This site asks a binder for two kinds of chemistry at once: backbone hydrogen bonds to an exposed strand edge, and side chains to cover the leucines and aromatic rings on the neighboring helices. It lies on the RNase H type-1 domain of the Mason-Pfizer monkey virus Gag-Pro-Pol polyprotein.

Target sequence: LNNALLVFTDGSSTGMAAYTLTDTTIKFQTNLNSAQLVELQALIAVLSAFPNQPLNIYTDSAYLAHSIPLLETVAQIKHISETAKLFLQCQQLIYNRSIPFYIGHVRAHSGLPGPIAQGNQRADLATKIVAS

Starting minibinder, 93 residues: QLPVELRRLKPLSEEELEGLPFYFVFDLPGRGLSEEELQEAIEEAAERAQEIFDAMEEMAKEEEDYDPDRYRGYRWYANYDPDKNQIIIYLSR

Structure prediction before any mutation:
Amino acid sequence: LNNALLVFTDGSSTGMAAYTLTDTTIKFQTNLNSAQLVELQALIAVLSAFPNQPLNIYTDSAYLAHSIPLLETVAQIKHISETAKLFLQCQQLIYNRSIPFYIGHVRAHSGLPGPIAQGNQRADLATKIVAS
Amino acid sequence: QLPVELRRLKPLSEEELEGLPFYFVFDLPGRGLSEEELQEAIEEAAERAQEIFDAMEEMAKEEEDYDPDRYRGYRWYANYDPDKNQIIIYLSR
């Protein structure tokens, strides 16, 4: 998206979620063990924190990048699991937005220069500080 | 690639919906779709629901309380609610 806030999400298997803006990293602990679910928690936090701003969100999870945009077409989800509950939370945030967002996939640890690769690395490092 | 019984167009009651383990509701783009257009919309909704469901299970596999029986053993069904103009993709055993 043009003129959108650039955000990078990441999560670790230790449960630490993070998202990174240009000059700020927010991190928090979750109860989850899947790095991809922890990153979904980070995505939910981004959508909650910036409900009225256009967003360009980058993740190293291909599953998130592929599945979360599909939630724009979903009006309702019934769930019986904690994983489905997280998807429902994300769907409700997306459904209630009047401002567009984009979510894209980046490969973690590419080492290539650039703000997208560097932003993902900063979010990834933030999720690992507590685990090390 | 997952089998879906796309021929059920009868609306579910709220009691029937409450008893389902999973379902996804999709808004249709407009009213007055031909039968062929409605069938295409149902197939697209089913594909999207299956992709979302697969992502849910894949992410859940690493959780300590993962139970594959919560995600497996279902048949997939489609339903159309003409009052709300919505497609419901749901799972049942």

The binder's second strand pairs with target Ala75, Gln76 and Lys78, while its second helix lies across target Leu37, Tyr63, Leu70 and Phe87. All structures and binding outcomes here are predictions, with no experiment behind them. Each mutant is made from the running best, initially the starting design, and ranked against it.

## Arg70 to Trp

Binder Arg70, in a loop, only grazes target Ile80 and Ser81. When it becomes Trp, binding should persist unchanged. The indole rests against target His79, but this loop is probably too peripheral for that to matter. Arg70 stays.

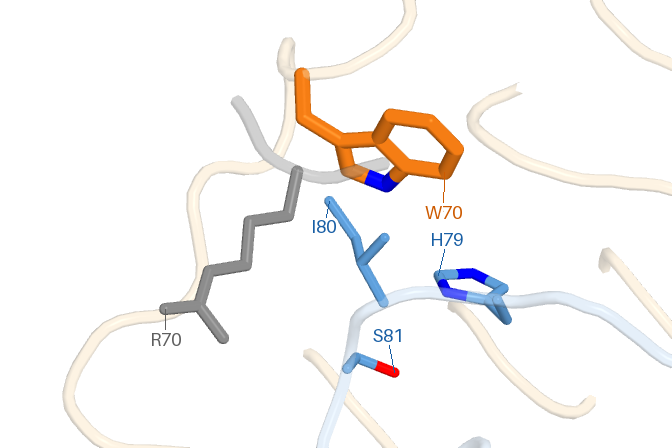
Arg70 to Trp near target His79, Ile80 and Ser81, with the old side chain gray, the new one orange and target residues blue. Each close-up shows one of several predicted models, with close polar atoms joined by dashes; a bond that most other predictions lack is treated as absent in the text.

## Met56 to Trp, Tyr74 to Glu

On the binder's second helix, Met56 touches target Ile77, Thr83, Ala84 and Phe87, while binder loop residue Tyr74 skims target Ile80. The binder with Trp56 and Glu74 should bind as avidly as the running best. Trp56 trades target Thr83 for His79, and Glu74 makes no lasting contact. The larger ring seems to shift the packing without improving it. Neither is kept.

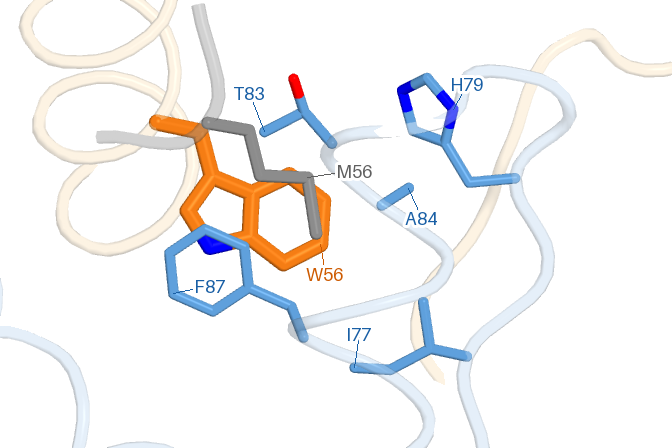
Met56 to Trp among target Ile77, His79, Thr83, Ala84 and Phe87.

## Asp27 to Asn, Arg70 to Glu

Binder strand residue Asp27 brushes target Thr73, Ala75 and Tyr95, as binder Arg70 does target Ile80 and Ser81. Swapped into the running best, Asn27 and Glu70 do not alter predicted binding. Asn27 hydrogen-bonds to target Tyr95, and Glu70 remains marginal. The new bond may only replace one to water, and both mutations are dropped.

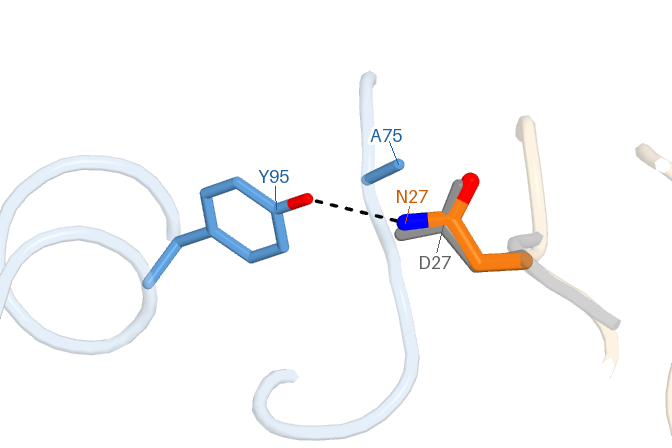
Asp27 to Asn beside target Ala75 and Tyr95.

## Tyr23 to Leu

In the binder's strand, Tyr23 lies against target Gln76 and Lys78, hydrogen-bonding to the first and pairing backbones with the second. The modelled complex bearing Leu23 is likely looser than with the running best. This mutant cannot be placed reliably on the target, so contacts offer no explanation. Leucine's lower preference for strands might unsettle the pairing. Tyr23 stays.

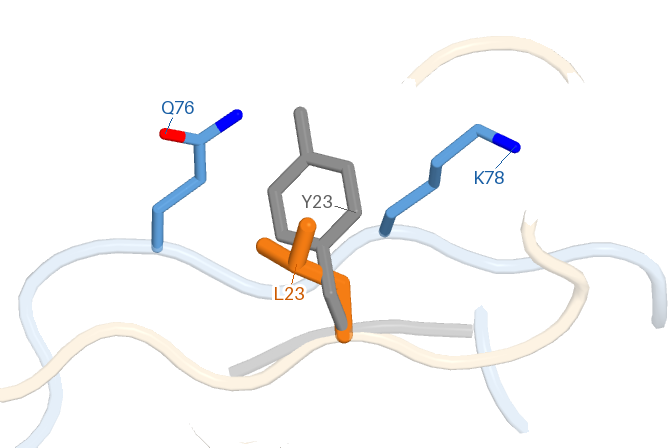
Tyr23 to Leu, shown with target Gln76 and Lys78.

## Tyr23 to Ile, Met59 to Leu

Binder Tyr23 again starts against target Gln76 and Lys78. Binder helix residue Met59 touches target Gln36, Leu37, Tyr63, Leu64 and Phe87, and its backbone bonds to target Ser34. With Ile23 and Leu59, predicted affinity stays about level with the running best. Ile23 retains the pairing with target Lys78, perhaps because β-branched residues suit strands. Leu59 reaches only target Gln36, Leu37 and Phe87, which apparently suffices. Neither is carried forward.

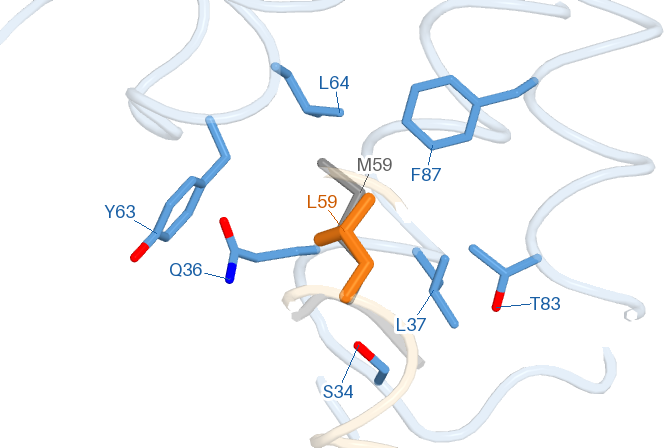
Met59 to Leu amid target Gln36, Leu37, Tyr63, Leu64 and Phe87.

## Phe22 to Val, Arg48 to Lys

Binder strand residue Phe22 meets target Ile80. Arg48, on the binder's second helix, leans on target Leu70 and hydrogen-bonds to target Thr73. If the binder takes Val22 and Lys48, its complex is predicted to form more readily.

Val22 touches target His79, while Lys48 hardly reaches the arginine's former partners. Elsewhere, binder Glu63 leaves target Asn33 and hydrogen-bonds to target Thr83. The binder may be settling into a better position, though neither mutation can be credited alone. This mutant becomes the running best.

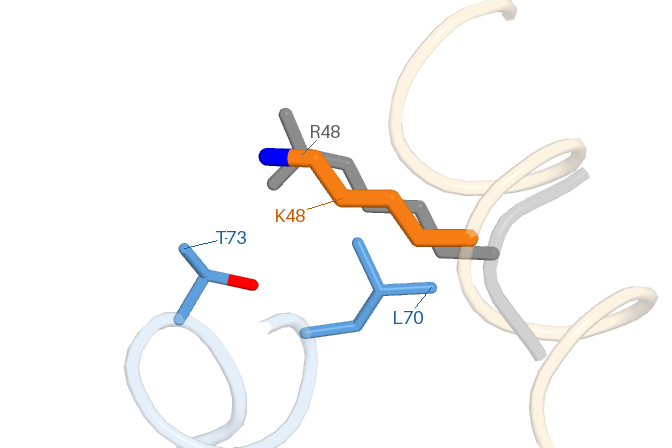
Arg48 to Lys near target Leu70 and Thr73.

## Glu18 to Gln

Glu18, in the binder's first helix, hydrogen-bonds through its backbone to target Lys78. When Gln replaces it, binding should remain much the same. The bond survives, as expected of a main-chain interaction, and the negative charge appears dispensable. Glu18 stays.

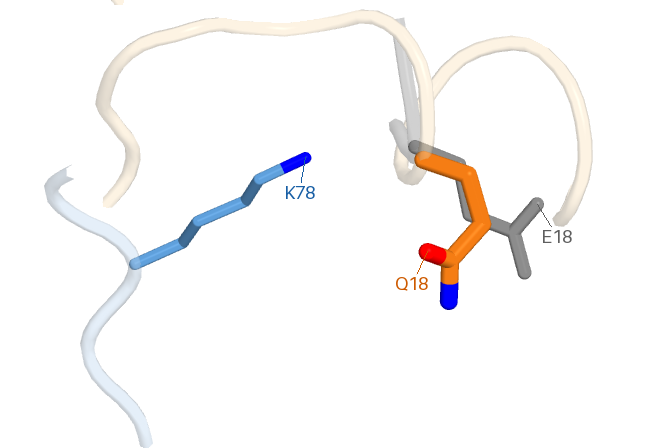
Glu18 to Gln beside target Lys78.

## Met56 to Ile

In the running best, binder Met56 contacts target His79, Ala84 and Phe87. The binder with Ile56 should bind slightly more avidly. Isoleucine holds those partners and adds target Thr83, while binder Tyr71 comes against target His79. A compact, branched side chain may fit here a little better than flexible methionine or bulky tryptophan. Ile56 joins the running best.

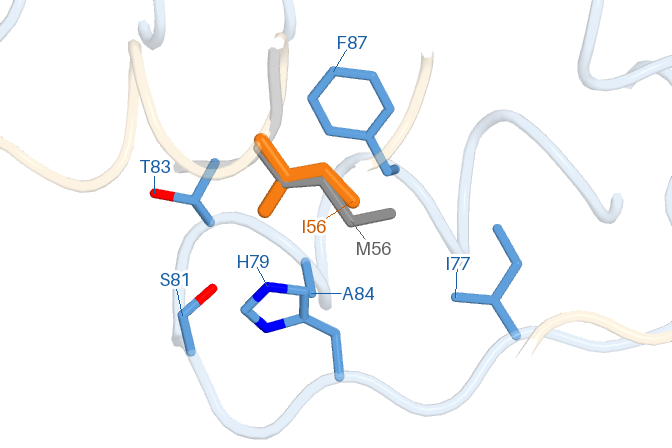
Met56 to Ile among target His79, Thr83, Ala84 and Phe87.

## Tyr23 to Val, Glu51 to Thr

Binder Tyr23 engages target Gln76 and Lys78, and binder helix residue Glu51 lies against target Leu70. Swapped in together, Val23 and Thr51 leave computed binding about where it is. Val23 keeps the pairing with target Lys78 but loses target Gln76, while Thr51 adds target Ser67. The effects may cancel, or both may be small. Neither is kept.

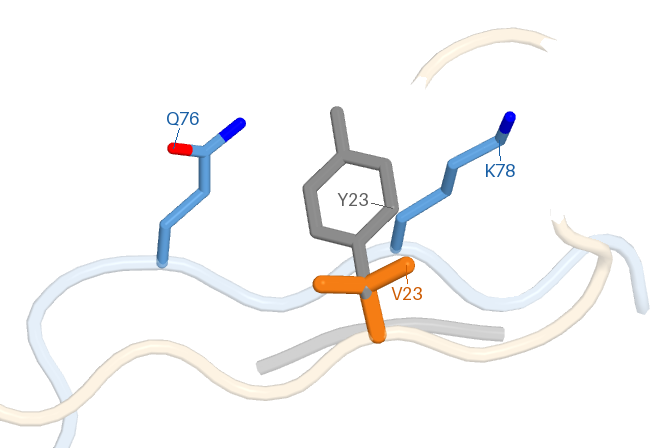
Tyr23 to Val opposite target Gln76 and Lys78.

## Leu20 to Tyr, Glu57 to Asn

The backbone of binder loop residue Leu20 bonds to target Lys78, and binder helix residue Glu57 hydrogen-bonds to target His79. The modelled complex bearing Tyr20 and Asn57 is likely no tighter or looser than the running best. Both new residues reproduce the old bonds, which may explain the tie. The running best stands.

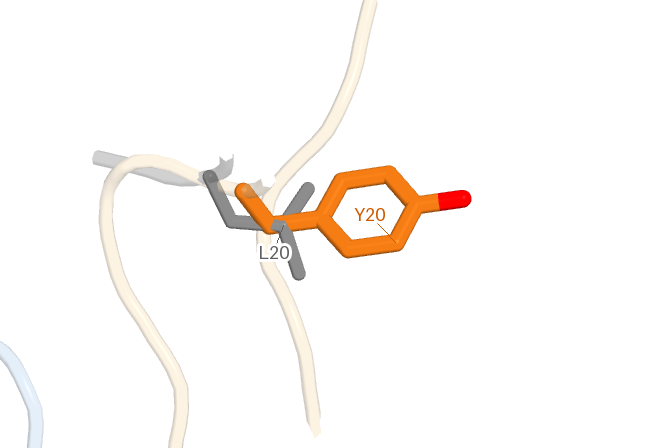
Leu20 to Tyr, with no target residue near enough to draw.

## Asp27 to Pro, Glu51 to Ile

Binder Asp27 makes only glancing contact with target Thr73, Ala75 and Tyr95, and binder Glu51 touches target Leu70. With Pro27 and Ile51, predicted affinity rises above the running best.

Pro27 sits against target Ala75, and Ile51 spans target His66, Ser67 and Leu70. Replacing carboxylates with hydrocarbon plausibly makes these surfaces cheaper to bury, consistent with the lack of gain in mutants carrying polar Asn27 or Thr51. The two contributions cannot be separated, and both mutations are carried forward.

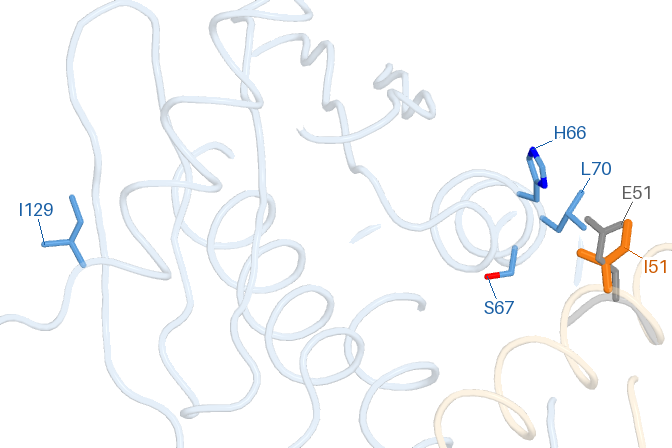
Glu51 to Ile facing target His66, Ser67 and Leu70.

## Glu62 to Asp

At the end of the binder's second helix, Glu62 touches target Ser34. If it is shortened to Asp, the complex is expected to form as readily as before. Asp62 keeps the contact and adds a hydrogen bond to the same serine, but competition from water probably limits its value. Glu62 stays.

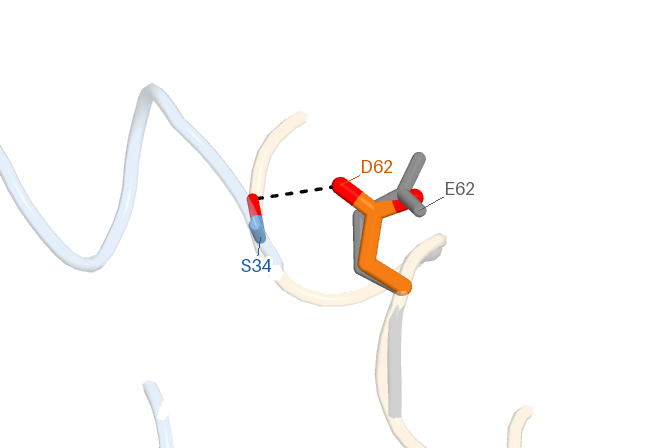
Glu62 to Asp next to target Ser34.

## Leu20 to Phe, Phe26 to Tyr

Binder Leu20 offers its backbone to target Lys78, and binder strand residue Phe26 rests on target Val74. When Phe20 and Tyr26 are introduced, predicted binding probably weakens. Phe20 keeps the backbone bond, and Tyr26 touches target Thr73 as well as Val74, so the contacts do not explain a loss. Since an earlier mutant tolerates a ring at binder position 20, partial burial of the new hydroxyl is a possible, unproven cause. Both are dropped.

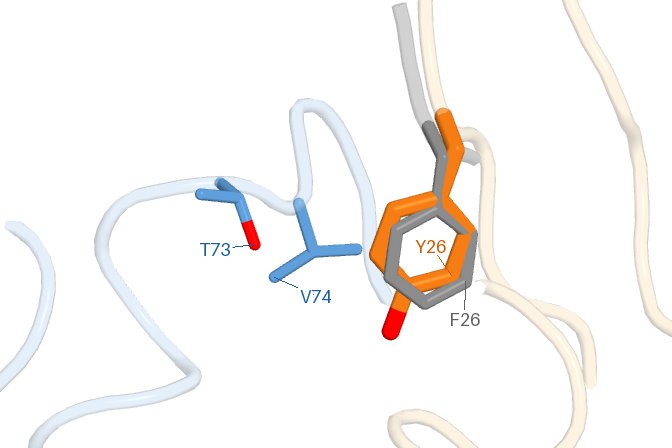
Phe26 to Tyr beside target Thr73 and Val74.

## Ile52 to Leu

Binder helix residue Ile52 covers target Leu70 and Leu71. The binder with Leu52 should bind as avidly as the running best. Leucine keeps target Leu70 and exchanges target Leu71 for Ser67 and Val74, suggesting that this patch accepts either shape. Ile52 stays.

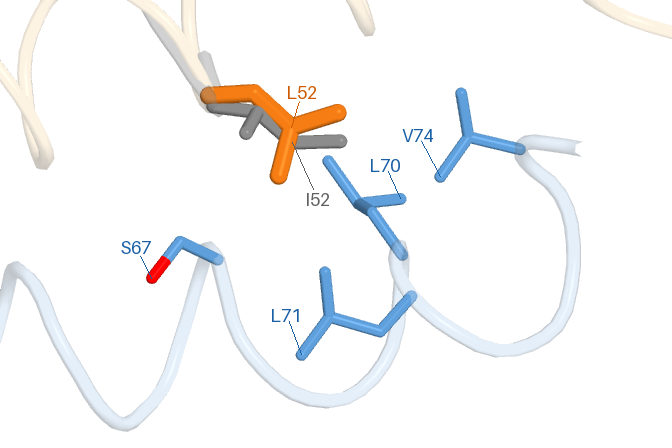
Ile52 to Leu among target Ser67, Leu70, Leu71 and Val74.

## Phe24 to Thr, Glu63 to Ser

Binder strand residue Phe24 bridges target Val74 and Ile77. Binder loop residue Glu63 lies along target Ser81 and Glu82, hydrogen-bonding to the target backbone at Glu82 and Thr83 and to that threonine's side chain. Swapped into the running best, Thr24 and Ser63 impair predicted binding.

Thr24 reaches only target Val74, and Ser63 loses the hydrogen bonds, scarcely meeting target Thr83. Both replacements look too short, though either could account for the loss. Neither is kept.

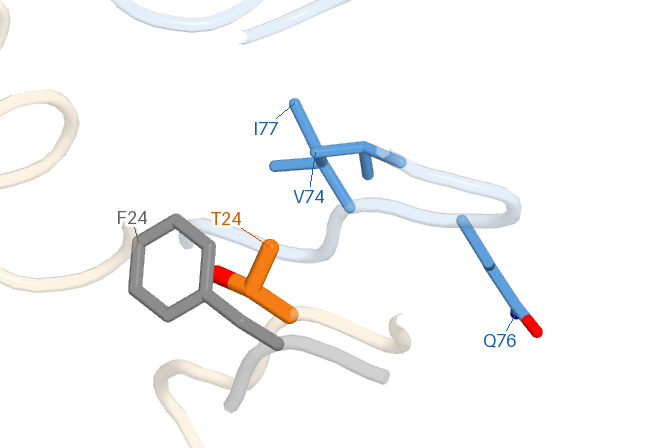
Phe24 to Thr near target Val74, Gln76 and Ile77.

## The resulting design

The best design overall carries Phe22 to Val, Asp27 to Pro, Arg48 to Lys, Glu51 to Ile and Met56 to Ile. It is predicted to bind far better than the start, with moderate confidence in the modelled interface.

Final sequence: QLPVELRRLKPLSEEELEGLPVYFVFPLPGRGLSEEELQEAIEEAAEKAQIIFDAIEEMAKEEEDYDPDRYRGYRWYANYDPDKNQIIIYLSR

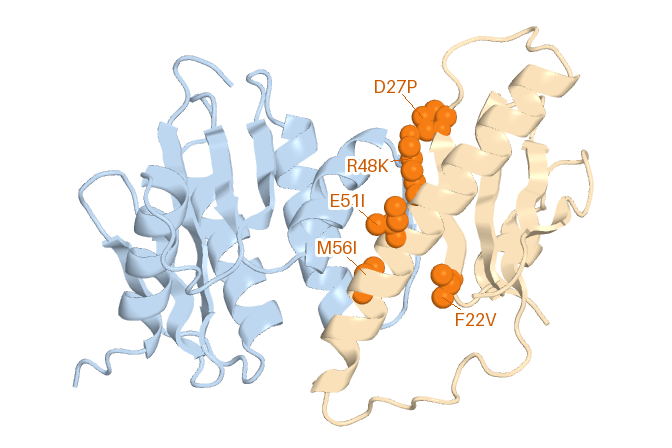
The final complex, with the target pale blue, the binder pale orange and side chains that differ from the start as orange spheres.

Along the target's strand edge, the predictions favor backbone pairing through binder positions 23 and 25, with a strand-forming residue such as Tyr, Ile or Val at 23. Binder Phe24 and Phe26 supply nonpolar cover for target Val74, and Phe24 also for target Ile77.

On the binder's helix, they favor aliphatic side chains: Ile51 and Ile or Leu at 52 over target Leu70, compact Ile56 against target Ala84 and Phe87, and Met or Leu at 59 near target Leu37. Binder Ile51 is supported only together with Pro27, and Val22 only with Lys48. Position 63 appears to need a hydrogen-bond acceptor long enough to reach target Glu82 and Thr83, whereas extra hydrogen bonds at the rim bring little.

The predictions argue against shortening binder Phe24 and Glu63 together and, less firmly, against Leu23 or the combination of Phe20 and Tyr26.